# Reshaping a minibinder against the helicase RuvB

Target, from the Holliday junction DNA helicase RuvB of Bacillales: MTEGLAREALTLLQVDPRGLDTIDQRLLTTIIASFRGGPVGLDTIAASIGEERETIEDMQEPYLLQIGFLQRTPRGRLVTDAAYEHLGLTKSE

Starting minibinder, 87 residues: MSRKERIRRLFKEAEERVESALRRIKELGYRDFYRRVAREKAEFESYFEELEEKGEVTQKDEVKLFAYYRRAMSVVIEYRREVRRAQ

Structure prediction before any mutation:
């Protein structure tokens, strides 16, 4: 059944081996692309990706901090080297 | 820190977030949301108990545990949006 295979393929394309969903990926890539990997404030991040700050604090941030893809600093959030490696991206020099 | 220790820390922090939300939902009398979050919390806790009994806990297990947490929290977020819309 080609529809079932297509649906599975779309699910697999959205599946990340670290369990990142679309919003997780948008959060990290936005910080990288628009803010040079940080530091950047959570309110600014939320506005940039079209999500509520509280949603990010409760849904995305706990896991991203836990696995070491995001880091809190006094000046805001930073994307870590581990996240760049996972996404297959390189830091701007 | 071992994976199992990280999972225990994650569970403790996540459980506190969900429990805090449950108390708030109960205080405001949103019974349907309360039941939904409580059900998801129970599934989250049940899966954590399974992981505690395993000898080897994998990265996939950690990902799955967090997915259960996100299911519970997604109901909390829906509740918050409903409360805001009603105001």
């Amino acid at each position: 059944m080609t529809e079932g295979l297509a649906r599975e393929a779309l699910t697999l394309l959205q599946v990340d081996p670290r369990g990142l969903d679309t919003i997780d990926q948008r959060l990290l890539t936005t910080i990288i692309a628009s803010f040079r990997g940080g530091p950047v404030g959570l309110d600014t991040i939320a506005a940039s990706i079209g999500e509520e700050r509280e949603t990010i604090e409760d849904m995305q941030e706990p896991y991203l901090l836990q696995i070491g893809f995001l880091q809190r600093t006094p000046r805001g959030r930073l994307v870590t080297d581990a996240a760049y490696e996972h996404l297959g991206l390189t830091k701007s020099e | 820190m071992s994976r199992k220790e990280r999972i225990r820390r994650l569970f403790k922090e996540a459980e506190e977030r969900v429990e805090s939300a449950l108390r708030r939902i109960k205080e405001l009398g949103y019974r349907d949301f309360y039941r939904r979050v409580a059900r998801e919390k129970a599934e989250f806790e049940s899966y954590f108990e399974e992981l505690e009994e395993k000898g080897e806990v994998t990265q996939k297990d950690e990902v799955k545990l967090f997915a259960y947490y996100r299911r519970a929290m997604s109901v909390v977020i829906e509740y918050r949006r409903e409360v805001r819309r009603a105001q």

The target site is largely helical. It offers an acidic stretch (Glu52, Glu54, Asp58), an acidic pair (Asp21, Asp24), an uncharged patch (Met59, Pro62, Tyr63, Gln66) and a loop carrying Pro17, Arg18 and Gly19. The binder faces it mainly with helices 1 and 3.

All structures and binding outcomes here come from computation, not measurement. Every swap is in the binder, and each mutant is compared with the baseline, the best design so far. Swaps carry forward only when a mutant becomes the baseline.

## Val63Trp and Met73Ser

On helix 3, Val63 rests against target Arg18, and Met73 against target Asp58 and Met59. Are Val63Trp and Met73Ser expected to increase affinity?

No; a large decrease is expected, and the complex cannot be modelled reliably. Serine may leave a gap, or tryptophan may crowd the target loop.

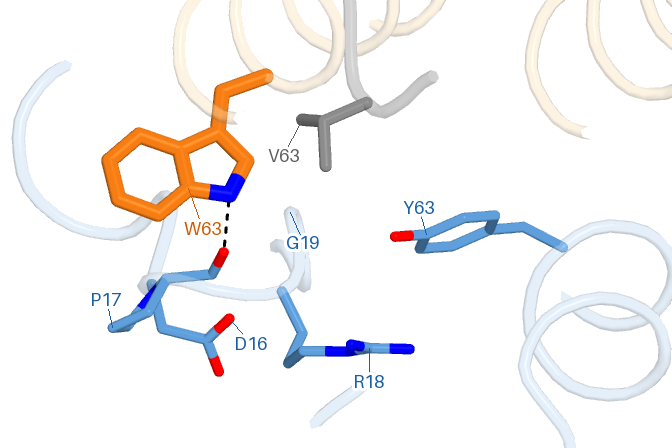
Val63Trp beside target Pro17, Arg18 and Tyr63, with the old side chain gray, the new one orange and target residues blue. These views use one predicted model apiece and draw its polar contacts as dashes; a bond that most other predictions lack is treated as absent in the text.

## Arg17Tyr and Arg84Leu

Arg17 on helix 1 forms a salt bridge with target Asp58, while Arg84 on helix 3 pairs with target Glu52 and Glu54. True or false: Arg17Tyr with Arg84Leu would cost some binding.

True; much of the predicted binding is lost. No dependable pose emerges, plausibly because two positive charges facing the acidic stretch are gone.

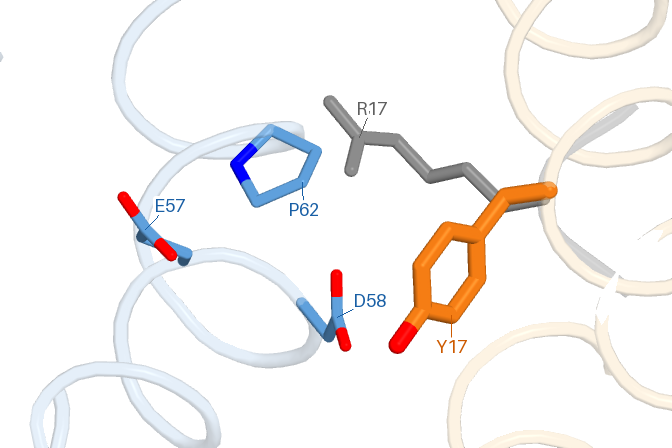
Arg17Tyr overlaid on the earlier pose, near target Glu57, Asp58 and Pro62.

## Gln59Trp and Arg84His

Gln59 on helix 3 lies against target Arg18 and hydrogen-bonds to it; Arg84 pairs with target Glu52 and Glu54. True or false: with Gln59Trp and Arg84His, the binder no longer matches the baseline.

True; it is predicted to bind less well. Trp59 covers target Pro17 and Arg18, but His84 holds no lasting contact. The added packing apparently cannot replace the lost polar interactions.

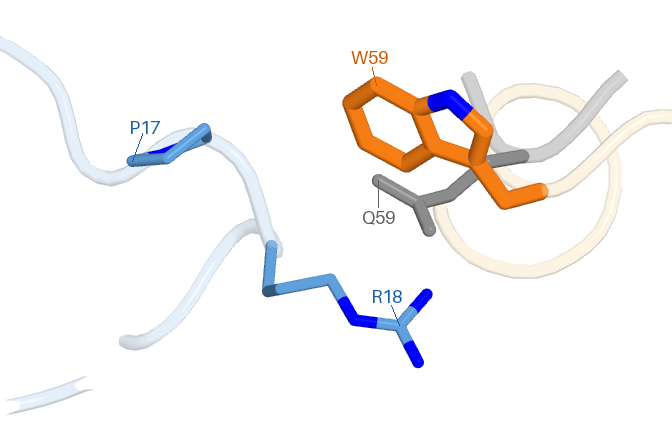
Gln59Trp beside target Pro17 and Arg18.

## Gln59Leu and Arg84Leu

Leucines now replace the same partners of target Arg18 and the target glutamates. Is binding preserved with Gln59Leu and Arg84Leu?

No, predicted binding is sharply reduced. Leu59 meets target Arg18 without the hydrogen bond, and Leu84 finds no steady partner. Nonpolar side chains probably serve these charged surroundings poorly.

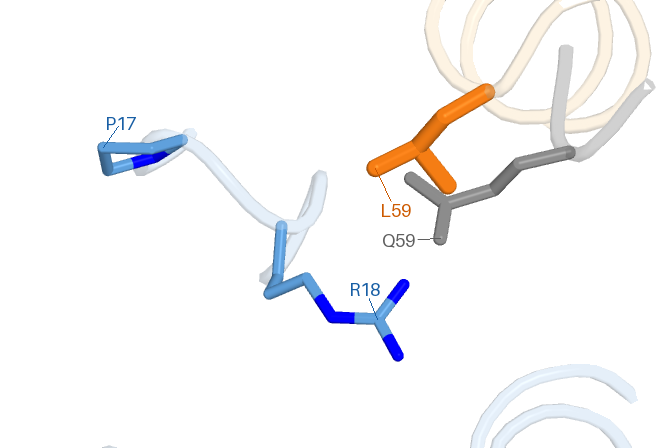
Gln59Leu beside target Pro17 and Arg18.

## Arg17His and Phe66Met

Arg17 pairs with target Asp58, and Phe66 on helix 3 sits against target Pro62 and Tyr63. Are Arg17His and Phe66Met together enhancing, neutral or detrimental?

Strongly detrimental, by prediction. His17 only grazes target Asp58 and Pro62, and Met66 keeps just target Tyr63. Binder Arg6 and Glu62 gain packing, but the missing salt bridge may matter more.

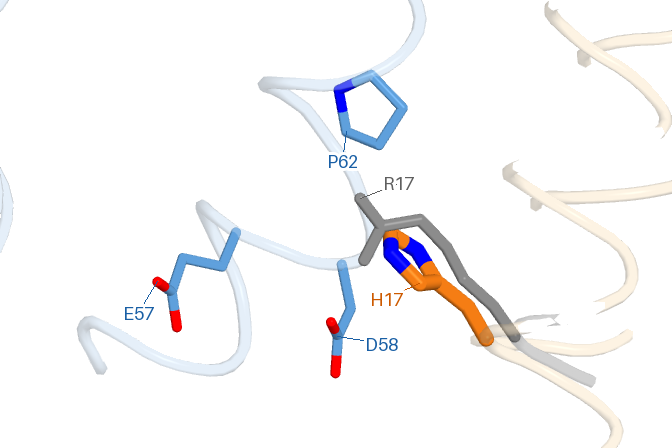
Arg17His near target Glu57, Asp58 and Pro62.

## Ile77Ala and Arg84Phe

Ile77 on helix 3 covers target Thr55 and Met59, two turns from Arg84 and its salt bridges. Are Ile77Ala and Arg84Phe expected to raise affinity?

No; a steep drop is expected, with the binder's placement uncertain. Alanine is probably too short to cover that surface, and phenylalanine cannot form salt bridges.

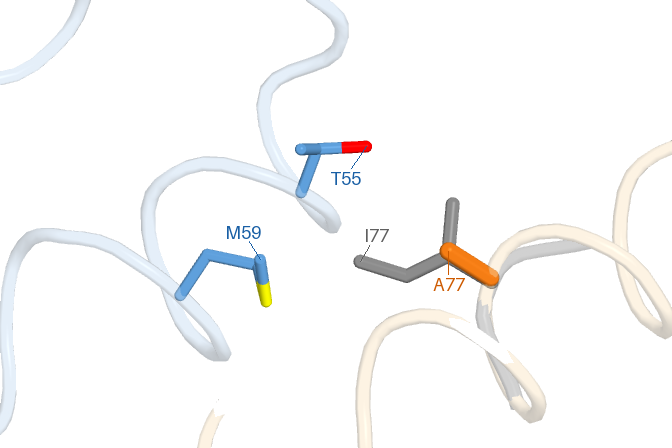
Ile77Ala overlaid on the earlier pose, near target Thr55 and Met59.

## Arg9Asn and Val63Met

Arg9 on helix 1 has no steady target partner, while Val63 touches target Arg18. True or false: Arg9Asn with Val63Met would cost some binding.

False; predicted binding improves, and this mutant becomes the baseline. Asn9 stays off the interface and Met63 still meets target Arg18. Flexible methionine may fit the loop better, but the unchanged contacts do not explain the gain.

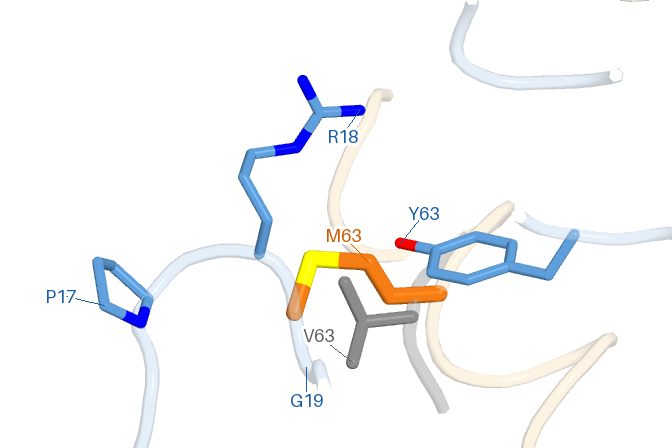
Val63Met beside target Pro17, Arg18, Gly19 and Tyr63.

## Ala14Gly and Glu62Leu

Ala14 on helix 1 makes no lasting target contact; Glu62 on helix 3 hydrogen-bonds to target Gln66. True or false: with Ala14Gly and Glu62Leu, the binder falls short of the baseline.

True; modelled binding is weaker. Leu62 leans on target Tyr63, and binder Met63 adds target Pro17 and Gly19. The lost hydrogen bond, or a helix loosened by glycine, may outweigh that packing.

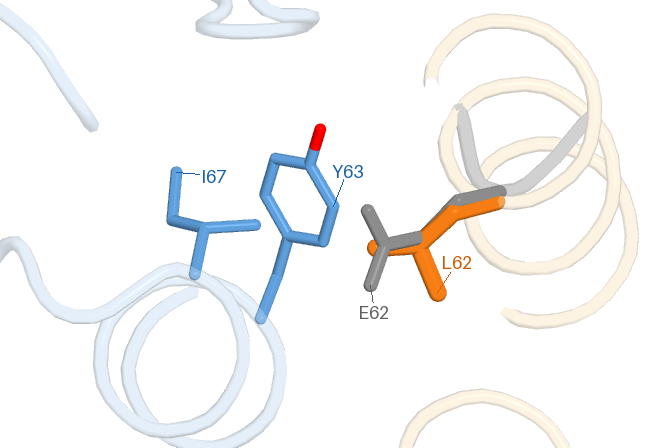
Glu62Leu near target Tyr63 and Ile67, with the old binder overlaid on the new pose.

## Arg17Glu and Phe66Leu

Arg17 bridges to target Asp58, though it also lies near target Arg72; Phe66 touches target Pro62 and Tyr63. Is binding preserved with Arg17Glu and Phe66Leu?

No, computed binding falls greatly, and no trustworthy pose is found. Reversing the charge likely turns attraction to target Asp58 into repulsion.

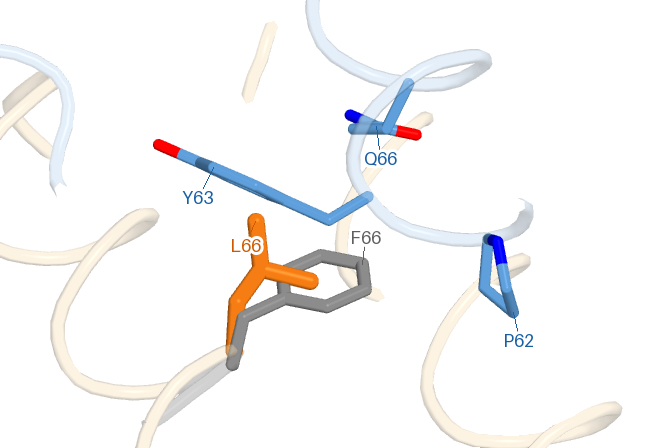
Phe66Leu overlaid on the earlier pose, near target Pro62, Tyr63 and Gln66.

## Leu10Lys and Phe66Glu

Leu10 on helix 1 touches target Gln66, beside the target's Pro62 and Tyr63, which Phe66 covers. How would you classify Leu10Lys with Phe66Glu: enhancing, neutral or detrimental?

Highly detrimental in the model, which cannot place the binder with confidence. Burying charges against this uncharged patch is probably costly.

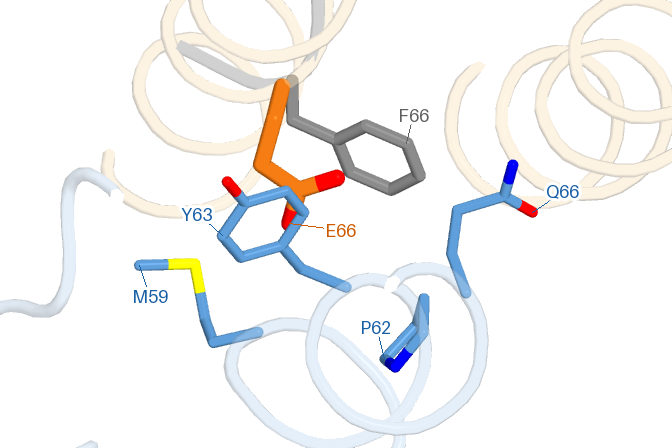
Phe66Glu overlaid on the earlier pose, near target Pro62, Tyr63 and Gln66.

## Arg70Val and Arg80Val

On helix 3, Arg70 bridges to target Asp21 and Asp24 and hydrogen-bonds to the target's Met59 backbone. Arg80 pairs with target Glu54 and Asp58. Are Arg70Val and Arg80Val expected to increase affinity?

No; a large decrease is expected, without a reliable pose. Short, neutral valines presumably leave both acidic clusters short of partners.

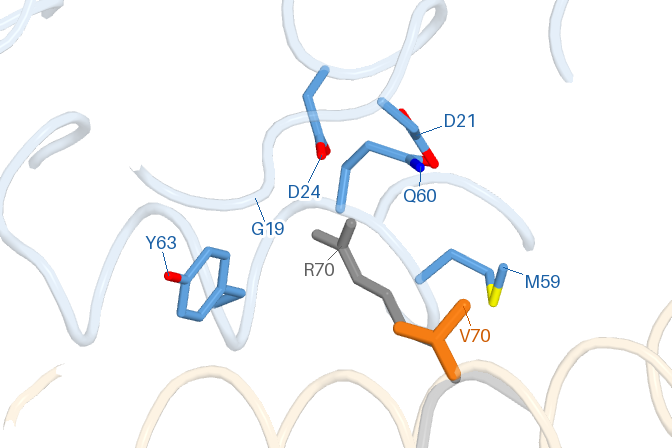
Arg70Val overlaid on the earlier pose, near target Asp21, Asp24 and Met59.

## Phe66Ile and Arg81Ala

Phe66 lies on target Pro62 and Tyr63, while Arg81, further along helix 3, brushes target Glu51. True or false: Phe66Ile with Arg81Ala would sacrifice some binding.

True; the predicted loss is large. Ile66 keeps only target Tyr63. Contacts with the target loop grow, but binder Leu10 and Glu62 both release target Gln66, suggesting an unfavorable shift in seating.

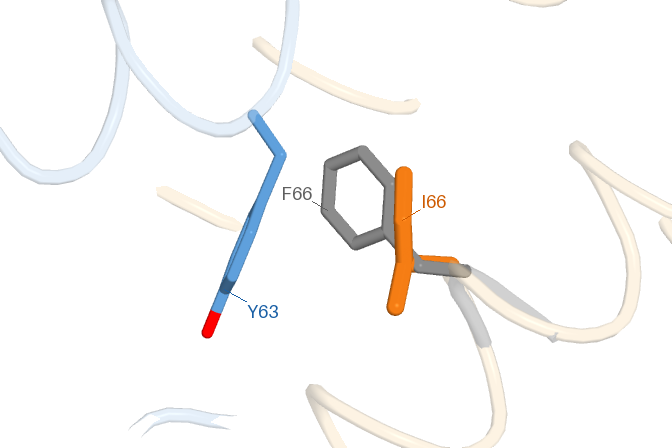
Phe66Ile beside target Tyr63, with the old binder overlaid on the new pose.

## Arg17Tyr and Arg84Leu on the current baseline

Here Arg17 pairs with target Asp58, and Arg84 with target Glu54. True or false: with Arg17Tyr and Arg84Leu, the binder no longer binds as well as this baseline.

True; it is predicted to bind far less well, again with no clear pose. Asn9 and Met63 apparently cannot offset the missing salt bridges.

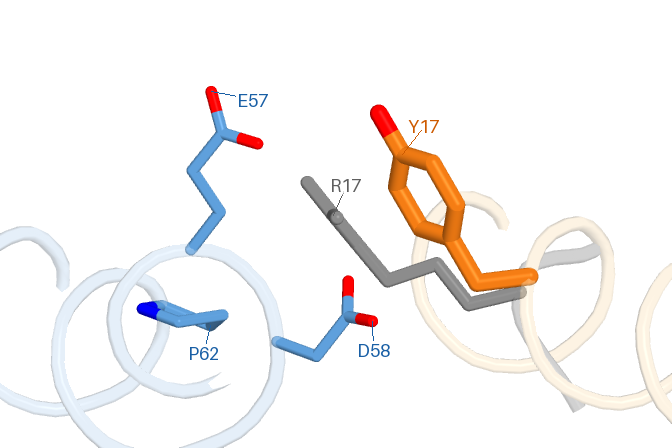
Arg17Tyr overlaid on the earlier pose, near target Glu57, Asp58 and Pro62.

## Leu10Ile and Arg70Tyr

Leu10 meets target Gln66, and Arg70 engages target Asp21, Asp24 and Met59. Does binding survive Leu10Ile and Arg70Tyr intact?

No, modelled binding is much reduced and the pose is uncertain. Tyrosine's lack of charge is the likelier cause, though isoleucine's branching could contribute.

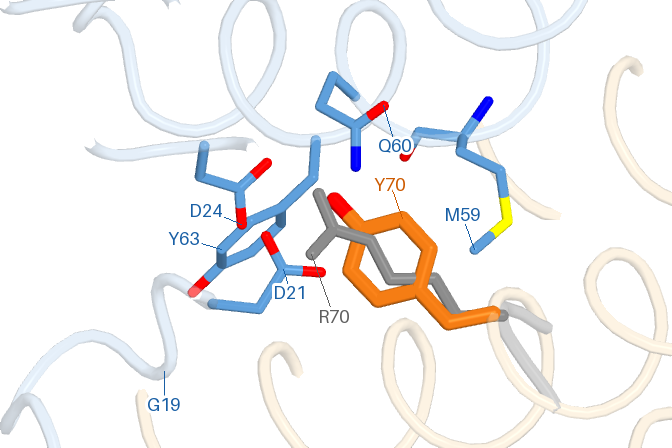
Arg70Tyr overlaid on the earlier pose, near target Asp21, Asp24 and Met59.

## Ile7Gln and Tyr69Phe

Ile7 on helix 1 skims target Gln66. Tyr69 on helix 3 rests on target Asp58 and hydrogen-bonds to its backbone. Is Ile7Gln with Tyr69Phe enhancing, neutral or detrimental?

Severely detrimental, as computed. Gln7 still skims target Gln66, which binder Leu10 leaves, and Phe69 hardly reaches target Asp58. Binder Glu43 gains a salt bridge to target Arg7, but losing the tyrosine hydroxyl may count for more.

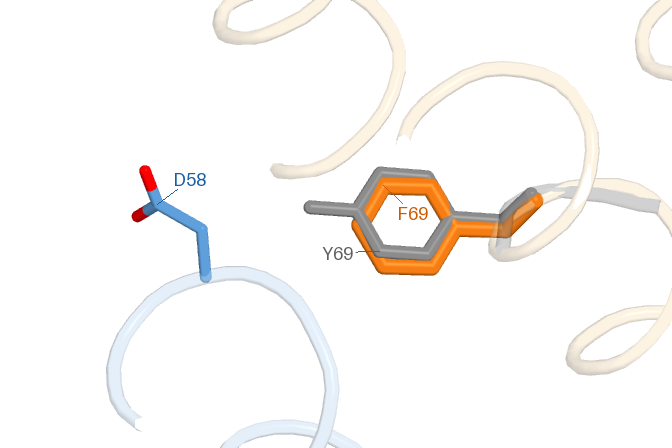
Tyr69Phe beside target Asp58, with the old binder overlaid on the new pose.

## Arg6Tyr and Phe66Ile

Arg6 on helix 1 lightly touches target Gln66; Phe66 covers target Pro62 and Tyr63. Are Arg6Tyr and Phe66Ile expected to increase affinity?

No; a decrease is expected. Tyr6 settles on target Gln66 as binder Leu10 loses it, and Ile66 keeps only target Tyr63, now also touched by binder Glu62. The new packing may explain why this mutant suffers less than the earlier one carrying Ile66.

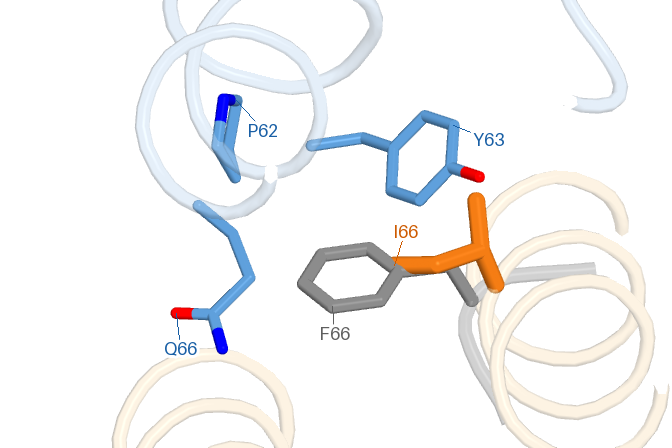
Phe66Ile near target Pro62, Tyr63 and Gln66.

## Phe66Asn and Glu82Ala

Phe66 contacts target Pro62 and Tyr63, whereas Glu82, late in helix 3, has no steady target partner. True or false: Phe66Asn with Glu82Ala would cost some binding.

False; predicted binding rises, making this the baseline. Asn66 lies against target Tyr63. Binder Met63 adds target Pro17, and binder Arg6 settles on target Gln66, although near the like-charged target Arg18. A smaller residue at 66 may allow better seating, or removing Glu82 may ease repulsion from the acidic target. Neither swap is tested alone.

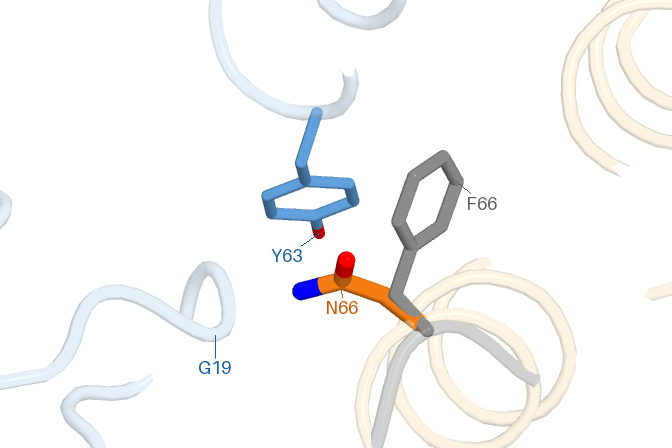
Phe66Asn near target Gly19 and Tyr63, with the old binder overlaid on the new pose.

## What this target wants

The best design carries Arg9Asn, Val63Met, Phe66Asn and Glu82Ala. It is predicted to bind far better than the start, with a confidently modelled interface.

Final sequence: MSRKERIRNLFKEAEERVESALRRIKELGYRDFYRRVAREKAEFESYFEELEEKGEVTQKDEMKLNAYYRRAMSVVIEYRRAVRRAQ

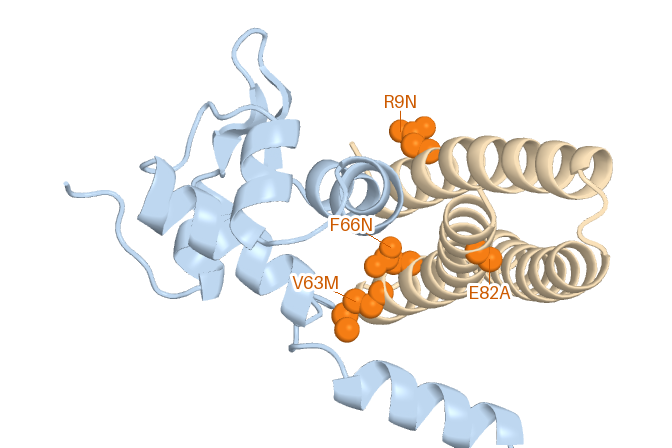
The final complex, with the target pale blue, the binder pale orange and side chains that differ from the start as orange spheres.

The predictions favor binder arginines facing the target's acids: Arg70 at Asp21 and Asp24, and Arg17, Arg80 and Arg84 along the stretch from Glu52 to Asp58. They also favor keeping the binder's nonpolar Met73 and Ile77 over target Met59, Leu10 against target Gln66, and the Tyr69 hydroxyl on the target backbone.

At binder position 63, methionine suits the target loop. Position 66 needs no aromatic ring, since small, neutral asparagine serves in the best design, although mutants with methionine, leucine, isoleucine or glutamate there all fare worse.

Every swap comes paired with another, so these individual roles remain inferences. Overall, the predictions argue against neutralizing or reversing the salt-bridging arginines, shrinking the side chains over target Met59, putting charges at binder positions 10 and 66, and trading hydrogen bonds for nonpolar packing.